Target, a methylated-DNA--[protein]-cysteine S-methyltransferase from Pseudomonadota: MNHALEIITILGPIVIKSDGYAITSLNFGQIRSKTPQKTLPVLNEASKQLYSYFKNISFKFTVPINPSGTDFQLNVWNYLSNIPYGETKTYGAIANILNTSPRAIGAACSRNPILIVIPCHRVLGSNGNLGGFSGGSGINTKICLLKHENANQNLYLKQKS

Starting design, an 87-residue minibinder: SSASSASIRRLREALRRVLRRERRRARERGAEAYGAGGNFMIKNILDKVEEAGLTEEEIEELVRLLDEGRTEEFFRRLFEILRRKRQ

Backbone model:
């Protein structure tokens, strides 16, 4: 049985998926199937929390997640989940902590199945470089999320030395 | 050890029993077993419970729901408690 919920946000439609117990996917898009979707407590909670995230000036997600990935990807995504609202880290800083390369961190970020809740948008390149974003309208969506969080205001103004 | 540590361990084991039962049922039907990444989910849930500071009584209520097979009620109750503690 498919467990998915579509919601409309200020950044467009989002589809949230679950395995019955936890959120497994959150991505921009629409449900393509017309098969009836069973609502679940975890999907309803994720929807409420996502709404609260966009409405509030600070928010911490508590909905349980269960992303699929390699052990390395899971380690990266777990680290990202602890980056607080409104804060950022660089690919290099995370790479140093996890004893890997910035490129490997970037690759793991690009495979993030649960956008926003696993906050890959909070990971930036060095020297004001935003890096990439693999969902929605790409880098524009990342900028919108960072602006919403009032994160690293130097991104909106040219960095002063 | 503290009582909250013991209660967290009981919740962890209750969640593990649920996942083991679901994997066994899936095998009996020839289906793919649920919870291939179940350890991540369990850790994620326990981290939220610990951070929110659920009481011994709240944790025991959640364990009872899992042991009784009332998984949807477990999640509804969990989210009610977490929401209340955030406010």
């Amino acid at each position: 049985m498919n467990h998915a919920l579509e919601i409309i946000t200020i950044l467009g439609p989002i589809v949230i998926k679950s395995d019955g117990y936890a959120i497994t996917s959150l991505n921009f898009g629409q449900i393509r199937s017309k098969t009836p979707q069973k609502t679940l407590p975890v999907l309803n909670e994720a929807s409420k929390q996502l709404y609260s995230y966009f409405k509030n000036i600070s928010f911490k997600f508590t909905v349980p997640i269960n992303p699929s990935g390699t052990d390395f990807q899971l380690n990266v995504w777990n680290y990202l989940s602890n980056i607080p609202y409104g804060e950022t880290k660089t690919y290099g800083a995370i790479a140093n902590i996890l004893n890997t390369s910035p490129r490997a961190i970037g690759a793991a970020c690009s495979r993030n199945p649960i956008l926003i809740v696993i906050p890959c948008h909070r990971v930036l390149g060095s020297n004001g470089n935003l890096g990439g974003f693999s969902g929605g309208s790409g880098i524009n969506t990342k900028i919108c999320l960072l602006k919403h969080e009032n994160a690293n205001q130097n991104l909106y103004l040219k960095q002063k030395s | 050890s503290s009582a909250s540590s013991a209660s967290i361990r009981r919740l962890r084991e209750a969640l593990r029993r649920v996942l083991r039962r679901e994997r066994r049922r899936a095998r009996e039907r020839g289906a793919e077993a649920y919870g291939a990444g179940g350890n991540f989910m369990i850790k994620n849930i326990l981290d939220k419970v610990e951070e929110a500071g659920l009481t011994e009584e709240e944790i025991e209520e959640l364990v009872r729901l899992l042991d009784e097979g009332r998984t949807e009620e477990f999640f509804r109750r969990l989210f009610e408690i977490l929401r209340r503690k955030r406010q």

The site spans the target's loop residues D19 to A22 and F59 to P67, along with helical P41, V42, E45 and L74. The binder meets it mainly with helices 2 and 4. All structures and binding outcomes here come from computation, not experiment.

## Design 1: E22->D

E22->D, in helix 1, is predicted to boost binding greatly. The glutamate only grazes target Y21, whereas aspartate hydrogen bonds to it, so the shorter side chain probably places its carboxylate better in this setting. This becomes the working design.

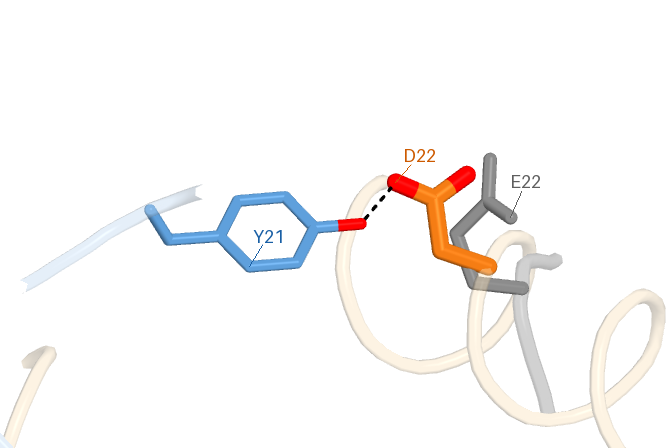
E22->D beside target Y21, with the old side chain gray, the new one orange and target residues blue. Dashes in these pictures mark polar contacts in a single prediction; only those that persist from model to model count as bonds in the text.

## Design 2: Y34->R, I45->L, F75->R, L82->K

With Y34->R, I45->L, F75->R and L82->K, the binder is much less likely to bind, by the model, and finds no reliable pose. Binder I45 had rested on target P64, and F75 on target Y21. Putting a charge against that ring may be costly, but the four mutations cannot be separated.

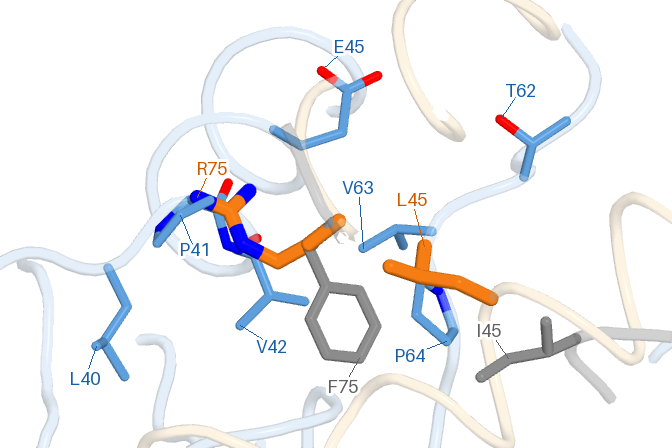
F75->R and I45->L laid onto the earlier pose, near target P41, V42, E45 and P64.

## Design 3: R23->K, M41->L

R23->K with M41->L ranks better, and both are kept. Binder position 23 has no lasting target contact either way. In helix 2, L41 holds on to target Y21 and N66 but gives up A22, while binder F40 gains target N66 and binder K48 gains V63 and P64. Leucine may help the helix settle, though it is not tested alone.

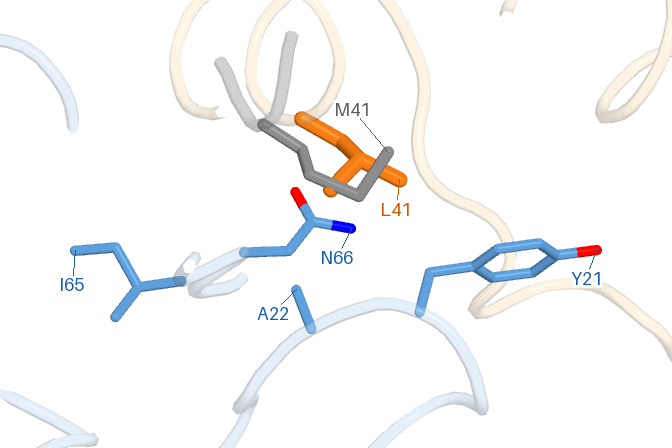
M41->L with target Y21, A22, I65 and N66.

## Design 4: L19->I, D22->F, K48->I, E72->V

Combining L19->I, D22->F, K48->I and E72->V is predicted to weaken binding sharply. The binder shifts to another pose, with F22 against target residues including I7, I8 and P13. Its D22 hydrogen bond to target Y21 and E72 salt bridge to target K38 are gone. Swapping polar groups for greasy ones plausibly removes what specified the original placement.

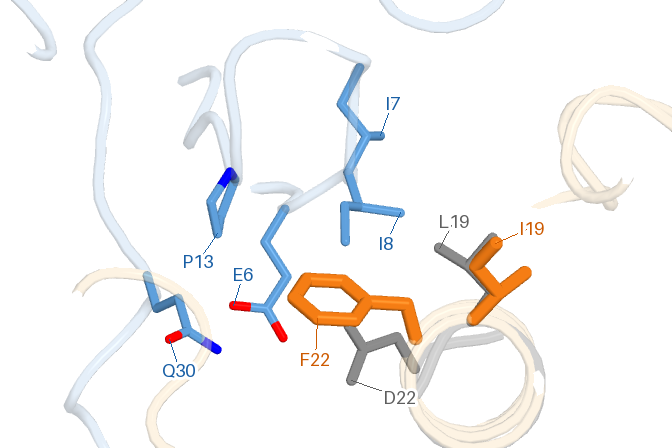
D22->F and L19->I, with the old binder laid onto the new pose, near target E6, I7, I8, P13 and Q30.

## Design 5: F40->L, R76->F, F79->L, R86->H

The set F40->L, R76->F, F79->L and R86->H ranks far worse, with no dependable pose. In the working design, binder F40 covers target I65, N66, P67 and L74, and binder F79 covers P41, V42, E45 and P64. Leucines may be too small for these broad patches, although the other mutations could contribute.

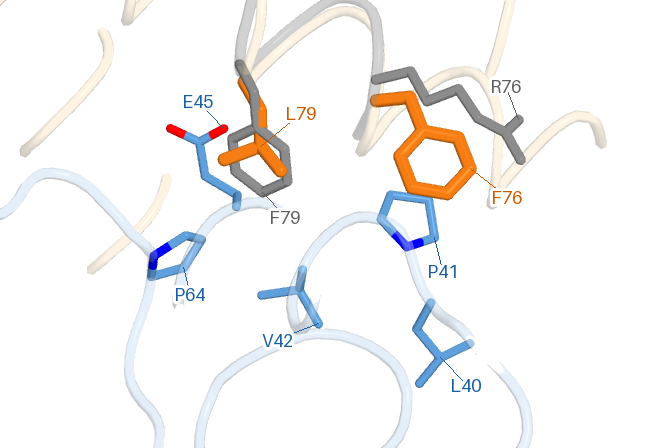
F79->L and R76->F laid onto the earlier pose, near target P41, V42, E45 and P64.

## Design 6: E32->F, L41->V, E72->D, R76->W

A binder carrying E32->F, L41->V, E72->D and R76->W is predicted to bind much more weakly. Its V41 touches target A22 and N66 but no longer Y21, and its D72 loses the salt bridge to target K38. The new aromatics apparently fail to compensate: F32 just brushes target M1, and W76 adds target N44.

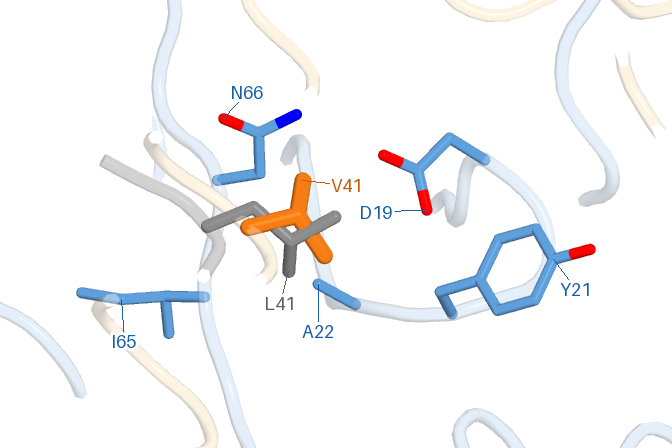
L41->V with target D19, Y21, A22, I65 and N66.

## Design 7: K48->E

K48->E alone is predicted to diminish binding severely, and no convincing pose remains. The binder's lysine in helix 2 lies along target T62, V63 and P64. Glutamate offers less hydrocarbon for that packing and reverses the charge, which may be unwelcome on a surface that includes target E45.

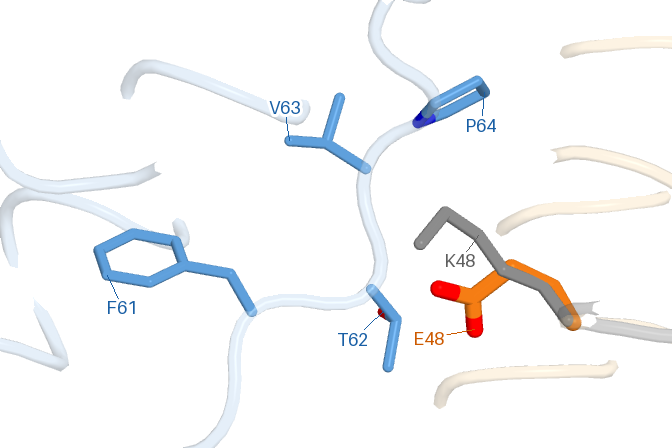
K48->E laid onto the earlier pose, beside target F61, T62, V63 and P64.

## Design 8: F40->E, E72->R

F40->E plus E72->R ranks far worse, and the model cannot place the binder with confidence. One mutation puts a carboxylate on the largely nonpolar patch around target I65, P67 and L74. The other turns the partner of target K38 positive. Either could explain the loss.

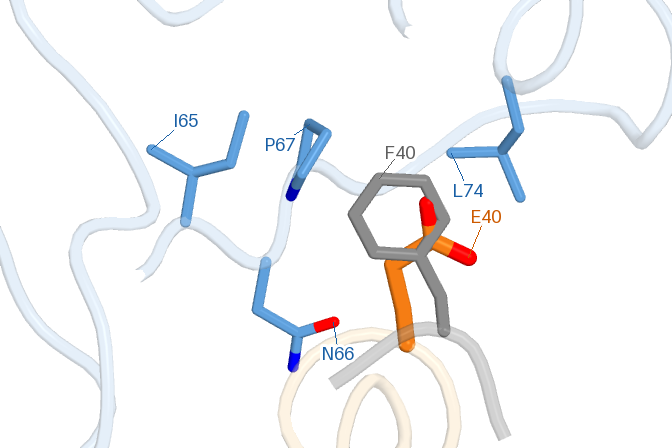
F40->E laid onto the earlier pose, against target I65, N66, P67 and L74.

## Design 9: A36->L

A36->L leaves predicted binding about the same. This binder loop position goes from no stable contact to resting on target D19 and Y21, and the backbone of neighboring G35 hydrogen bonds to target N66. The added contacts bring no clear benefit, so alanine stays.

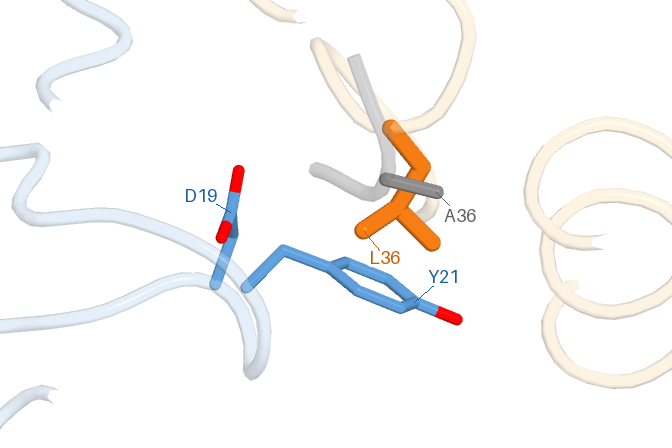
A36->L beside target D19 and Y21.

## Design 10: A31->E, G38->N, F75->M, L82->V

Together, A31->E, G38->N, F75->M and L82->V are predicted to strengthen binding. In the binder's loop, E31 now hydrogen bonds to the backbone of target M1, while N38 makes no consistent contact. In helix 4, flexible M75 reaches target P41 as well as Y21, and V82 sits more fully on target T62.

Those gains seem to outweigh losing binder K48's contact with target V63 and binder E51's salt bridge to target K60. All four enter the working design, with the credit unresolved.

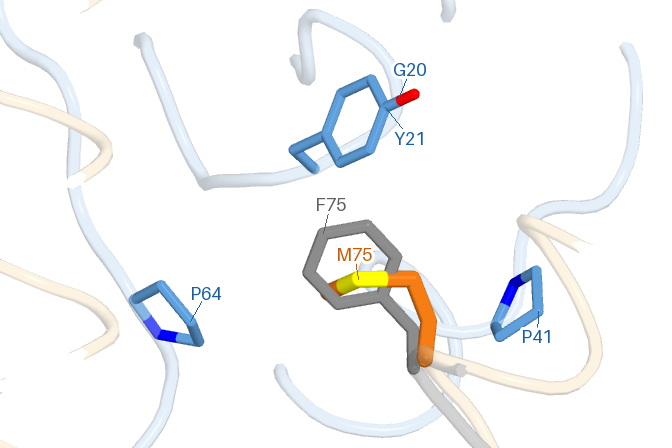
F75->M among target G20, Y21, P41 and P64.

## Design 11: R76->Q, R86->K

R76->Q with R86->K ranks about level with the working design and is not kept. Binder Q76 lies on target P41 as arginine did, suggesting that contact needs no charge. Binder K86 trades target F59 and a hydrogen bond to the K60 backbone for packing on T62.

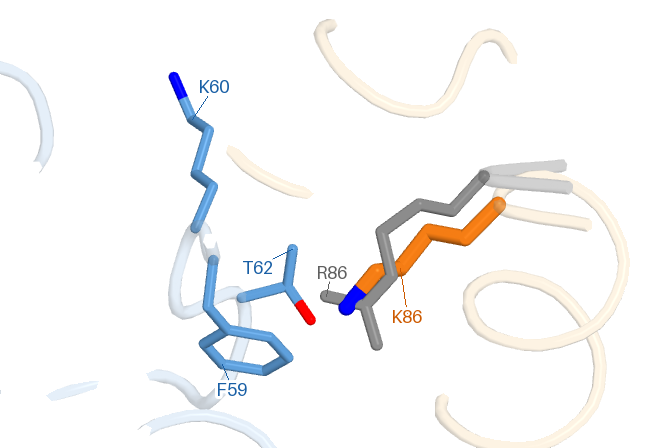
R86->K near target F59, K60 and T62.

## Design 12: A36->V, L41->M, N44->Q, R86->L

The model finds a binder with A36->V, L41->M, N44->Q and R86->L far less likely to bind. In the working design, the backbone of binder A36 now hydrogen bonds to target N66 and P67, and V36 loses both bonds. Binder Q44 drops asparagine's hydrogen bond to the target I65 backbone, and L86 leaves the target. Although binder M41 regains target A22 and the E51 salt bridge returns, the lost hydrogen bonds probably matter more.

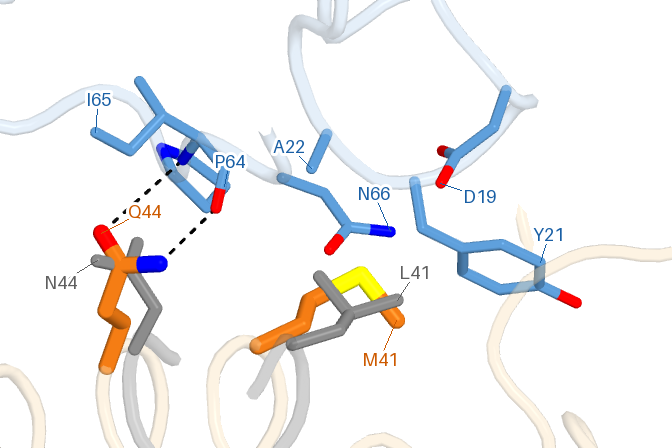
L41->M and N44->Q near target Y21, A22, P64, I65 and N66.

## Design 13: V18->I

Predicted binding is essentially unchanged by V18->I in helix 1. Both residues lean on target Y21, so the extra carbon appears to add nothing useful. Valine stays.

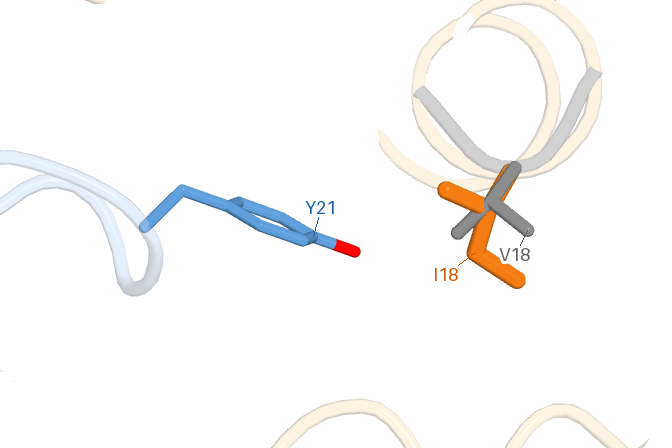
V18->I beside target Y21.

## Design 14: K48->Y, E72->R

K48->Y paired with E72->R is predicted to weaken binding substantially. Binder Y48 touches target P64 as well as T62, but binder N44 and I45 lose their packing on target I65 and P64, as though the ring displaces the helix. Binder R72 exchanges target K38 and P41 for L40, and binder R86 loses its hydrogen bond. Either mutation could be responsible.

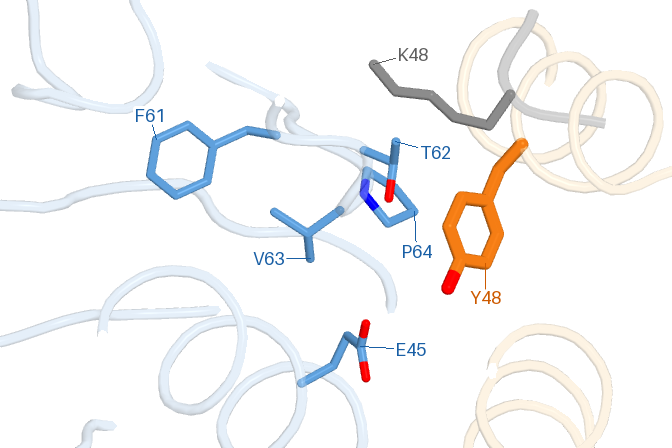
K48->Y near target E45, T62, V63 and P64.

## Design 15: E31->A, L41->V

E31->A with L41->V ranks much worse. Binder A31 lets go of target M1, and V41 again swaps target Y21 for A22. Valine is probably too short to reach the ring, but both designs containing it carry other mutations too.

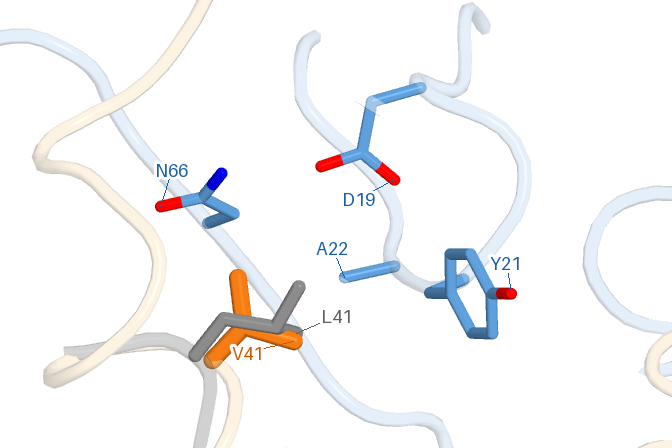
L41->V with target D19, Y21, A22 and N66.

## Design 16: D22->E, E72->D

D22->E with E72->D makes little difference to predicted binding, and neither is kept. This time binder E22 does hydrogen bond to target Y21, so the bond may matter more than which acid supplies it. Binder D72 keeps target P41 but loses K38, suggesting that this salt bridge is dispensable.

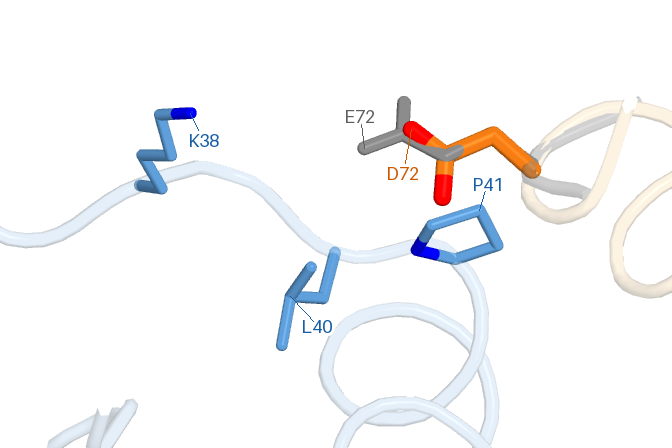
E72->D near target K38, L40 and P41.

## Design 17: V18->A, A36->L

With V18->A and A36->L, the binder is predicted to bind more tightly, and both are kept. Its A18 withdraws to the edge of target Y21, while L36 gives up alanine's contacts to cover target D19 and Y21. Binder G35 and N38 hydrogen bond to target N66, and binder I45 reaches Y21.

A36->L was neutral on its own earlier. The smaller A18 may make room for it, or N38, introduced in between, may support the rearranged loop.

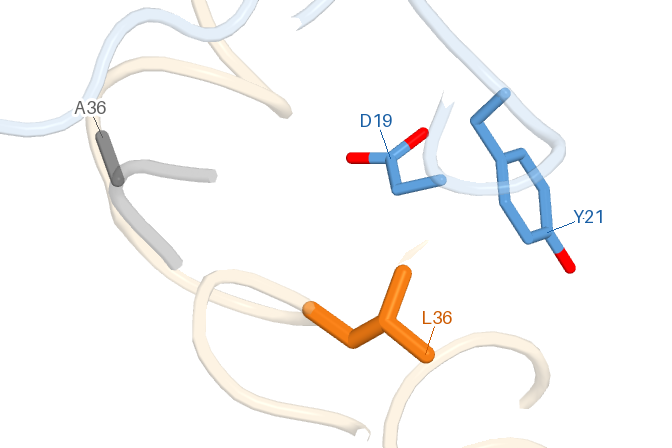
A36->L, with the old binder laid onto the new pose, beside target D19 and Y21.

## The resulting binder

Design 17 is the best overall, ranking far above the start with a confidently predicted interface. It carries V18->A, E22->D, R23->K, A31->E, A36->L, G38->N, M41->L, F75->M and L82->V.

Final sequence: SSASSASIRRLREALRRALRRDKRRARERGEEAYGLGNNFLIKNILDKVEEAGLTEEEIEELVRLLDEGRTEEFMRRLFEIVRRKRQ

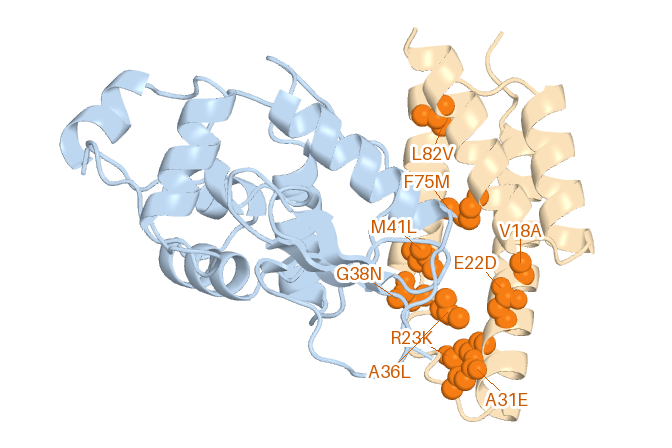
The final complex, with the target pale blue, the binder pale orange and side chains that differ from the start as orange spheres.

## What this target wants

The predictions favor enclosing target Y21 with nonpolar side chains (binder L19, L36, L41, I45, F74 and M75) and hydrogen bonding to it from binder D22 and T71. They also favor hydrogen bonds to target N66 from the binder's loop, and to the I65 backbone from binder N44.

The best designs all keep phenylalanines at binder positions 40 and 79, covering the patches around target P67 and P41. They keep lysine at 48 against target T62, and binder R83 pairs with target E45. Binder positions 76 and 86 appear to tolerate some polar substitution.

The clearest thing to avoid is glutamate at binder position 48. Valine at 41, arginine at 72, a charge at 40 or 75, and smaller residues at 40 and 79 also accompany poor predictions, though only in combination with other mutations.